# Varying a minibinder against a bacterial ArsR-type protein

The target was a bacterial HTH arsR-type domain-containing protein.

Target sequence: MVDIKEFNADRLETAANMLKAIAHPMRIAILKHLEGGKKLTVTEIHELLGIEQSTTSHHLGILKDKGVLCSKRDGKNTYYNLKYDILSQIVECLSKCTCD

Starting minibinder: SNPENAALIVRYLNAIARAWRKGKIKTLIELLESLADYSEEMAKNEGDPKKRREIFEKYERRADELIAQLN

Here is the predicted structure of the unmutated complex.
């Protein structure tokens, strides 16, 4: 997709913020555990990562705020899952930066 | 319109996909950070084609370095 005009500055900032949210070793580990349509709670994720639940919850919040993850409450548990395949999310975010 | 910008973005995206699939986490993080920095620098220099050319060349060299880490 060729940019016939200058990049849209607001969309470039949005893309940069999403990329920064993904560019963290702990957040990449979270995303890899959620690949393949998995749905996991904070408890399951922090146990898989071997880190504190409060730290896990912090990272999940960042990813959710940037639109990478969805959450759904089922009873007392909150489940997290990828909104879309992670590579597709990166491509989608960046392709919108090249719109006219 | 600058087709070189689109080509550079595609180079980053292909490299990111490779790093993700190969489990090259350090290189993946560097690629993501570099692409984010490129996007920010280009946004900050809207309407300055000389500066945008300098930014492009900087990140083209950085892409070359990071892609080499995948080989």
């Amino acid at each position: 997709m060729v940019d016939i005009k200058e990049f849209n500055a607001d969309r470039l900032e949005t893309a940069a913020n999403m990329l920064k949210a993904i560019a963290h070793p702990m957040r990449i580990a979270i995303l890899k555990h959620l690949e393949g349509g998995k749905k996991l709670t904070v408890t399951e994720i922090h146990e898989l990562l071997g880190i504190e639940q409060s730290t896990t919850s912090h990272h999940l919040g960042i990813l959710k705020d940037k639109g990478v993850l969805c959450s759904k409450r089922d009873g007392k548990n909150t489940y997290y899952n990828l909104k879309y395949d992670i590579l597709s999310q990166i491509v989608e975010c960046l392709s919108k930066c090249t719109c006219d | 319109s600058n087709p070189e910008n689109a080509a550079l973005i595609v180079r980053y995206l292909n490299a990111i996909a490779r790093a993700w699939r190969k489990g090259k986490i350090k290189t993946l993080i560097e690629l993501l950070e570099s692409l984010a920095d490129y996007s920010e620098e280009m946004a900050k220099n809207e309407g300055d084609p000389k500066k945008r050319r300098e930014i492009f060349e900087k990140y083209e060299r950085r892409a070359d370095e990071l892609i080499a880490q995948l080989n």

All structures and binding outcomes here are computed predictions, not measurements.

## Candidate 1: L35F

L35F, in the binder's second helix, was predicted to boost binding and became the baseline, the design on which further replacements were made. Both leucine and phenylalanine rested against the target's Leu19 and Leu94, so the larger ring probably filled the same hydrophobic space more completely.

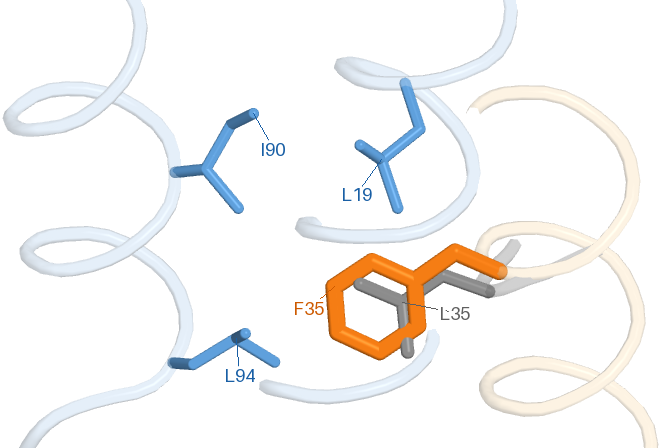
L35F with target Leu19, Ile90 and Leu94, showing the old side chain in gray, the new one in orange and target residues in blue. Dashes in these pictures mark polar contacts in a single prediction; only those that persist from model to model count as bonds in the text.

## Candidate 2: E40I

Predicted binding diminished with E40I, also in the second helix, and the baseline stood. The binder's Glu40 had formed a salt bridge with target Lys20. Isoleucine traded that for a nonpolar contact with target Ala16, apparently too little to make up for the polar interaction.

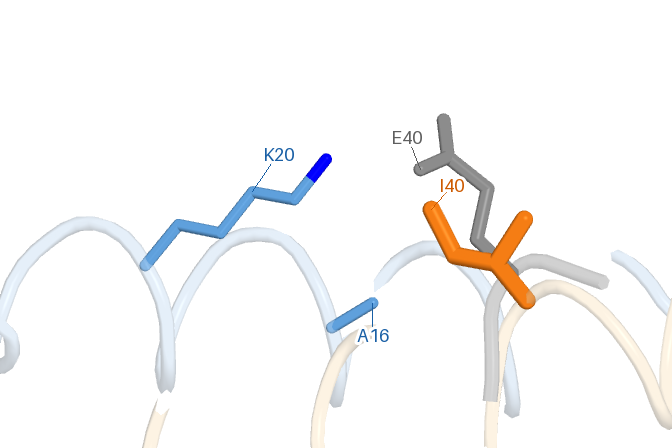
E40I beside target Ala16 and Lys20.

## Candidate 3: A36Q/A43V

A36Q/A43V was predicted to diminish binding sharply and was dropped. Along the binder's second helix, Ala36 had nestled against target Ala16, Leu19 and Lys20, and Ala43 against target Ala9 and Leu12. The variant could not be placed reliably on the target. Larger side chains may have crowded this close approach, though neither replacement was tested alone.

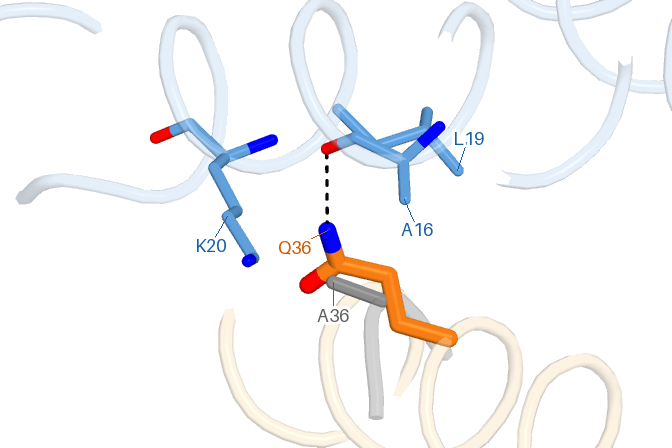
A36Q with target Ala16, Leu19 and Lys20.

## Candidate 4: W20H

With W20H, in the first helix, predicted binding diminished greatly, so tryptophan stayed. The binder's Trp20 had touched target Ile28, Leu31, Lys32, Glu35 and Ile86, with a backbone hydrogen bond to Lys32 and a further hydrogen bond to Glu35. Histidine gave no dependable bound arrangement, plausibly because its smaller, more polar ring could not span that patch.

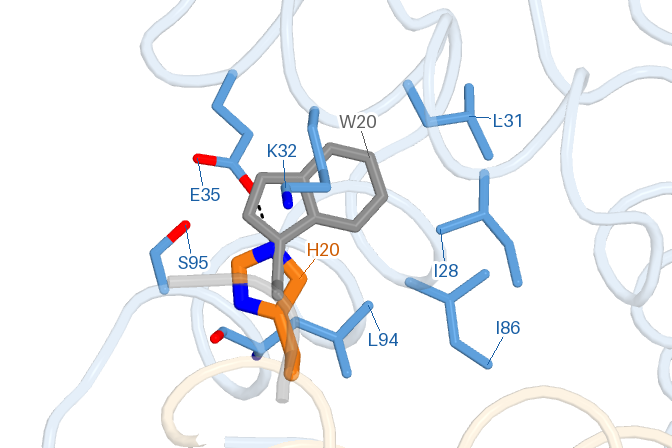
W20H among target Ile28, Leu31, Lys32, Glu35, Ile86, Leu94 and Ser95.

## Candidate 5: L13F/A36Y

The pair L13F/A36Y strongly diminished modelled binding and was set aside. In the first helix, binder residue 13 moved from target Ile90 to Val91 and Leu94. The binder's Tyr36 hydrogen-bonded to target Lys20 but lost alanine's contact with Leu19. The whole binder shifted, and its Glu40 salt bridge broke. Either aromatic ring, or both, could have forced the move.

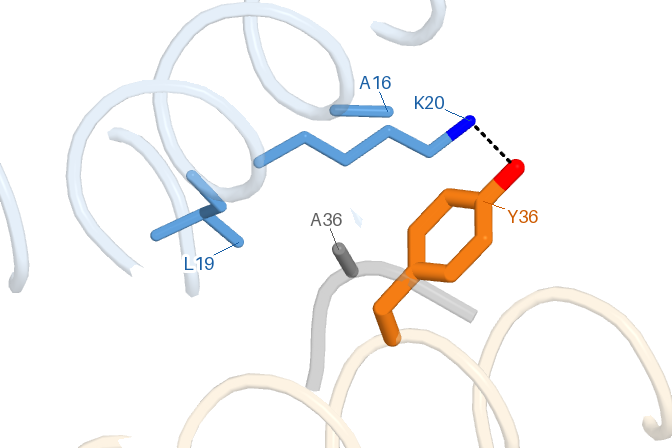
A36Y next to target Ala16, Leu19 and Lys20.

## Candidate 6: L13I

L13I left predicted binding essentially unchanged, and the baseline kept leucine. Isoleucine touched target Val91 instead of Ile90, while binder Ile29 lost contact with target His24. The hydrophobic surface facing position 13 seemed to accept either of these equally sized side chains.

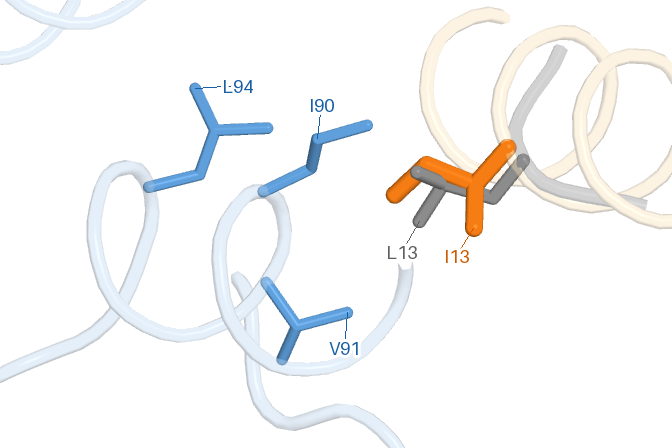
L13I with target Ile90, Val91 and Leu94.

## Candidate 7: F35M

F35M was predicted to diminish binding and was not kept. Methionine still reached the target's Leu19 and Leu94, so the contact partners alone did not explain the decline. Since phenylalanine had now outperformed both leucine and methionine, a broad, rigid ring probably fitted better.

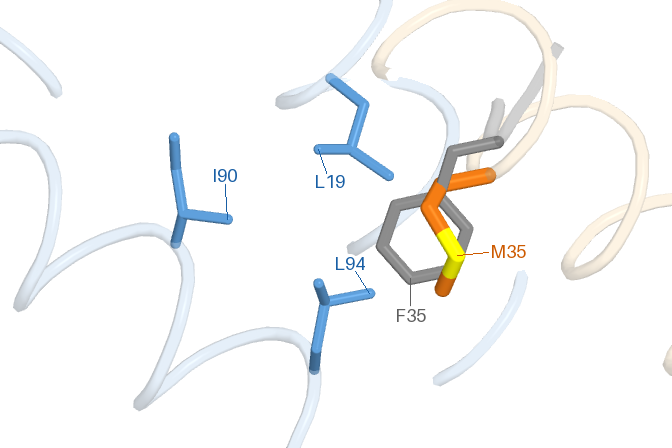
F35M beside target Leu19, Ile90 and Leu94.

## Candidate 8: L32K

Computed binding diminished steeply with L32K, which was discarded. In the binder's second helix, Leu32 had lain against target Ile22 and Ala23, whereas lysine yielded no trustworthy model of the complex. The likely cost was burying a charge against a nonpolar surface.

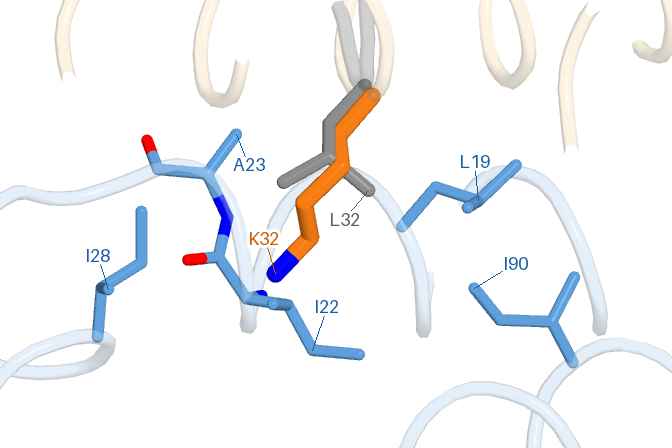
L32K laid onto the earlier design's pose, with target Leu19, Ile22, Ala23, Ile28 and Ile90.

## Candidate 9: E46L/R53E

E46L/R53E was predicted to boost binding, and both replacements joined Phe35 in the baseline. In the loop after the binder's second helix, Glu46 had only grazed target Ala9. Leucine settled against target Phe7, Asn8, Ala9 and Leu12, and binder Met42 also gained contact with Phe7.

Position 53, in the binder's third helix, had no lasting target contact before or after. Better coverage of a largely hydrophobic patch was a plausible explanation, but the gain belonged to the pair.

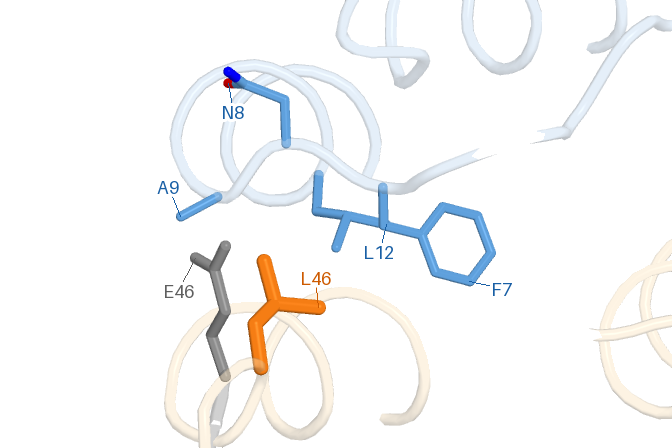
E46L with target Phe7, Asn8, Ala9 and Leu12.

## Candidate 10: E57R

E57R, in the third helix, boosted predicted binding and was carried forward. Neither glutamate nor arginine consistently touched the target, and binder Ala17 lost its contact with target Leu87. The contacts did not explain the improvement, although a changed charge balance within the binder might have contributed.

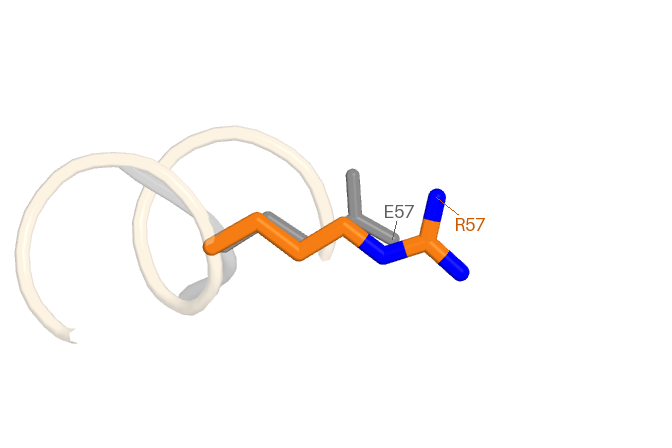
E57R, with no target residue near enough to be drawn.

## Candidate 11: L46M

Modelled binding diminished with L46M, so the loop retained leucine. Methionine touched target Lys5 and Asn8 but gave up Phe7, Ala9 and Leu12. Being hydrophobic was apparently not enough here, and leucine's compact, branched shape may have suited the patch better.

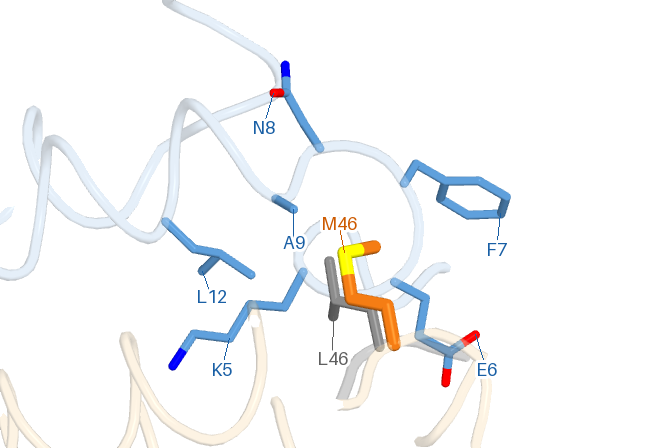
L46M among target Lys5, Glu6, Phe7, Asn8, Ala9 and Leu12.

## Candidate 12: I16K

The first-helix replacement I16K was predicted to diminish binding severely and went no further. The binder's Ile16 had leaned on target Leu87, and with lysine no convincing binding mode emerged. As at binder position 32, a charge probably sat poorly against a nonpolar surface.

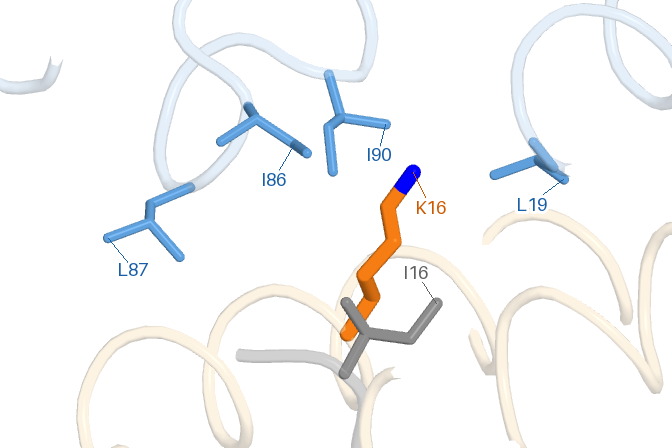
I16K with target Leu19, Ile86, Leu87 and Ile90.

## Candidate 13: N14K/L46E

N14K/L46E diminished predicted binding, leaving the baseline in place. Position 14, in the binder's first helix, made no sustained target contact with either side chain. Glutamate at binder position 46 again merely brushed target Ala9, and binder Met42 lost target Phe7. This agreed with a preference for leucine in the loop, though N14K could also have contributed.

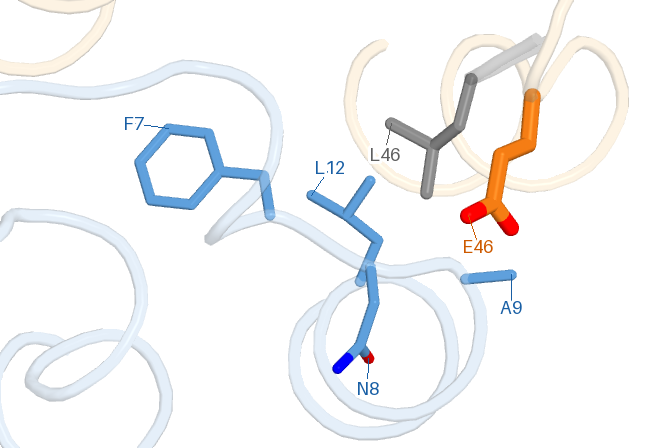
L46E beside target Phe7, Asn8, Ala9 and Leu12.

## Candidate 14: E40H

Predicted binding held about level with E40H, and the baseline kept glutamate. Histidine gave up the contact with target Ala16 and the salt bridge to Lys20, but touched and hydrogen-bonded to target Glu13. Given the earlier decline with isoleucine, this position seemed to benefit from a polar interaction without requiring a particular partner.

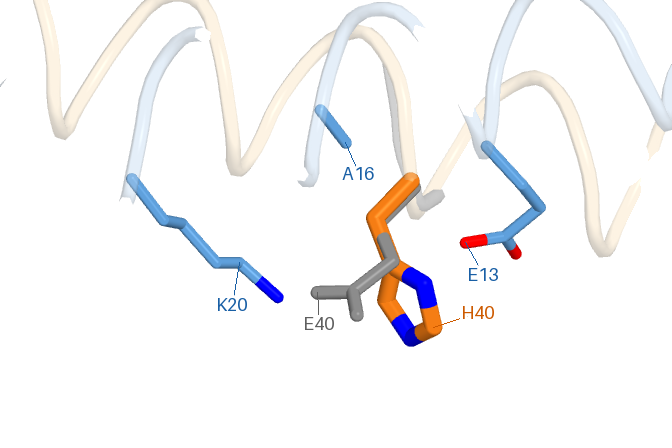
E40H with target Glu13, Ala16 and Lys20.

## Candidate 15: F35I/A43L

F35I/A43L was predicted to diminish binding greatly and was dropped. The binder's Phe35 had by now been touching target Leu19, Ile90 and Leu94, of which isoleucine retained only Leu94. Binder Leu43 kept target Ala9 and Leu12 and added Glu13, while binder Ile9 lost target Ile4 and Phe7. An underfilled space at 35, crowding at 43, or both may have been responsible.

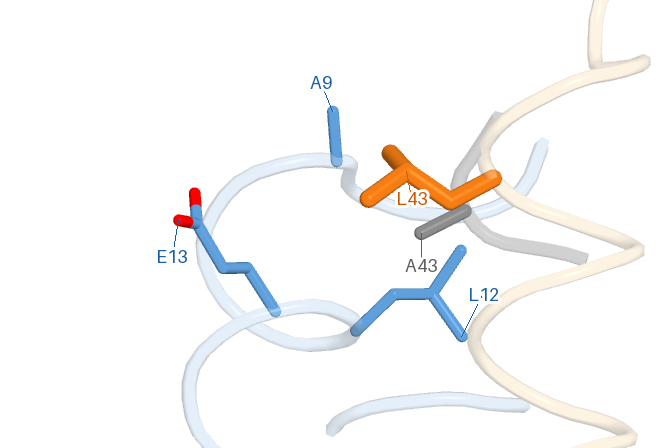
A43L next to target Ala9, Leu12 and Glu13.

## Candidate 16: V10L/A36Q

With V10L/A36Q, computed binding diminished sharply, and neither replacement was kept. Val10, in the binder's first helix, had touched target Val2, but leucine found no stable partner. Binder Gln36 hydrogen-bonded to the backbone of target Ala16 and kept Leu19, but lost Lys20, and the binder shifted position. Every candidate that enlarged Ala36 had fared badly, suggesting a tight space, although each also carried another replacement.

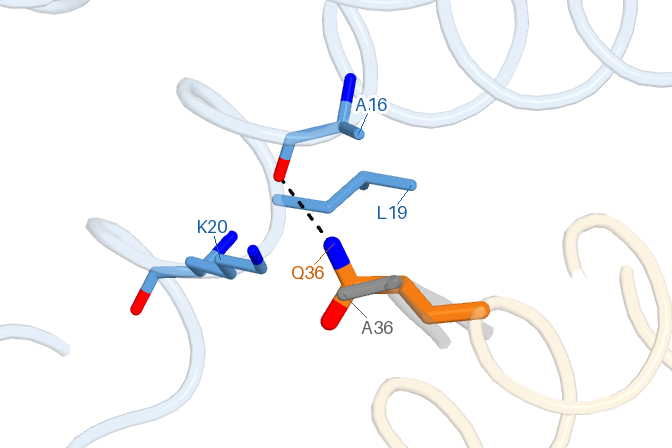
A36Q beside target Ala16, Leu19 and Lys20.

## Candidate 17: L28M/I29P

L28M/I29P, in the second helix, strongly diminished predicted binding, and the baseline stood. Binder Met28 preserved leucine's contact with target Ile28. Binder Pro29 kept target Pro25 and Ile28 but lost Ala23 and His24. Proline offers less reach than isoleucine and can disturb a helix, which made it a likely cause, but its effect was not isolated.

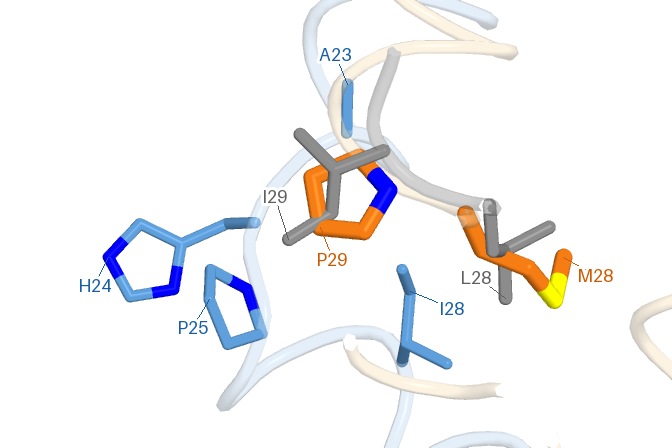
L28M/I29P with target Ala23, His24, Pro25 and Ile28.

## What this target wants from a binder

The best design was candidate 10, carrying L35F/E46L/R53E/E57R. Together these replacements were predicted to boost binding greatly over the start, with a confidently modelled interface.

Final sequence: SNPENAALIVRYLNAIARAWRKGKIKTLIELLESFADYSEEMAKNLGDPKKREEIFRKYERRADELIAQLN

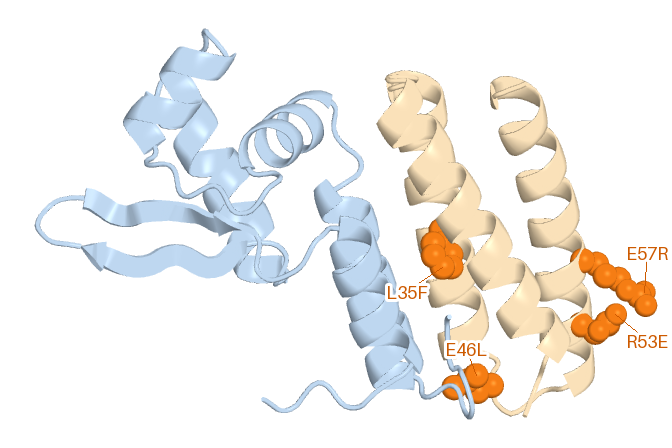
The final complex, with the target in pale blue, the binder in pale orange and side chains that differ from the start as orange spheres.

The predictions favored a mostly hydrophobic face across the binder's first two helices and the following loop. In the first helix, that meant the large ring of Trp20 over the patch around target Ile28 and Lys32, nonpolar Ile16 against target Leu87, and leucine or isoleucine at binder position 13.

In the second helix, they favored nonpolar Leu32 against target Ile22 and Ala23, aromatic Phe35 against target Leu19, Ile90 and Leu94, and a polar side chain at binder position 40 that could pair with target Lys20 or Glu13. In the loop, branched Leu46 best covered the patch around target Phe7. Paired replacements gave less direct support for keeping the binder's Ile29 and its small Ala36 and Ala43. Away from the interface, binder Arg57 helped for reasons that remained unclear.

The predictions argued against lysine at binder positions 16 and 32, smaller side chains at 20 and 35, isoleucine at 40 and methionine at 46. With less certainty, they also disfavored glutamate at 46, proline at 29 and extra bulk at 36 or 43.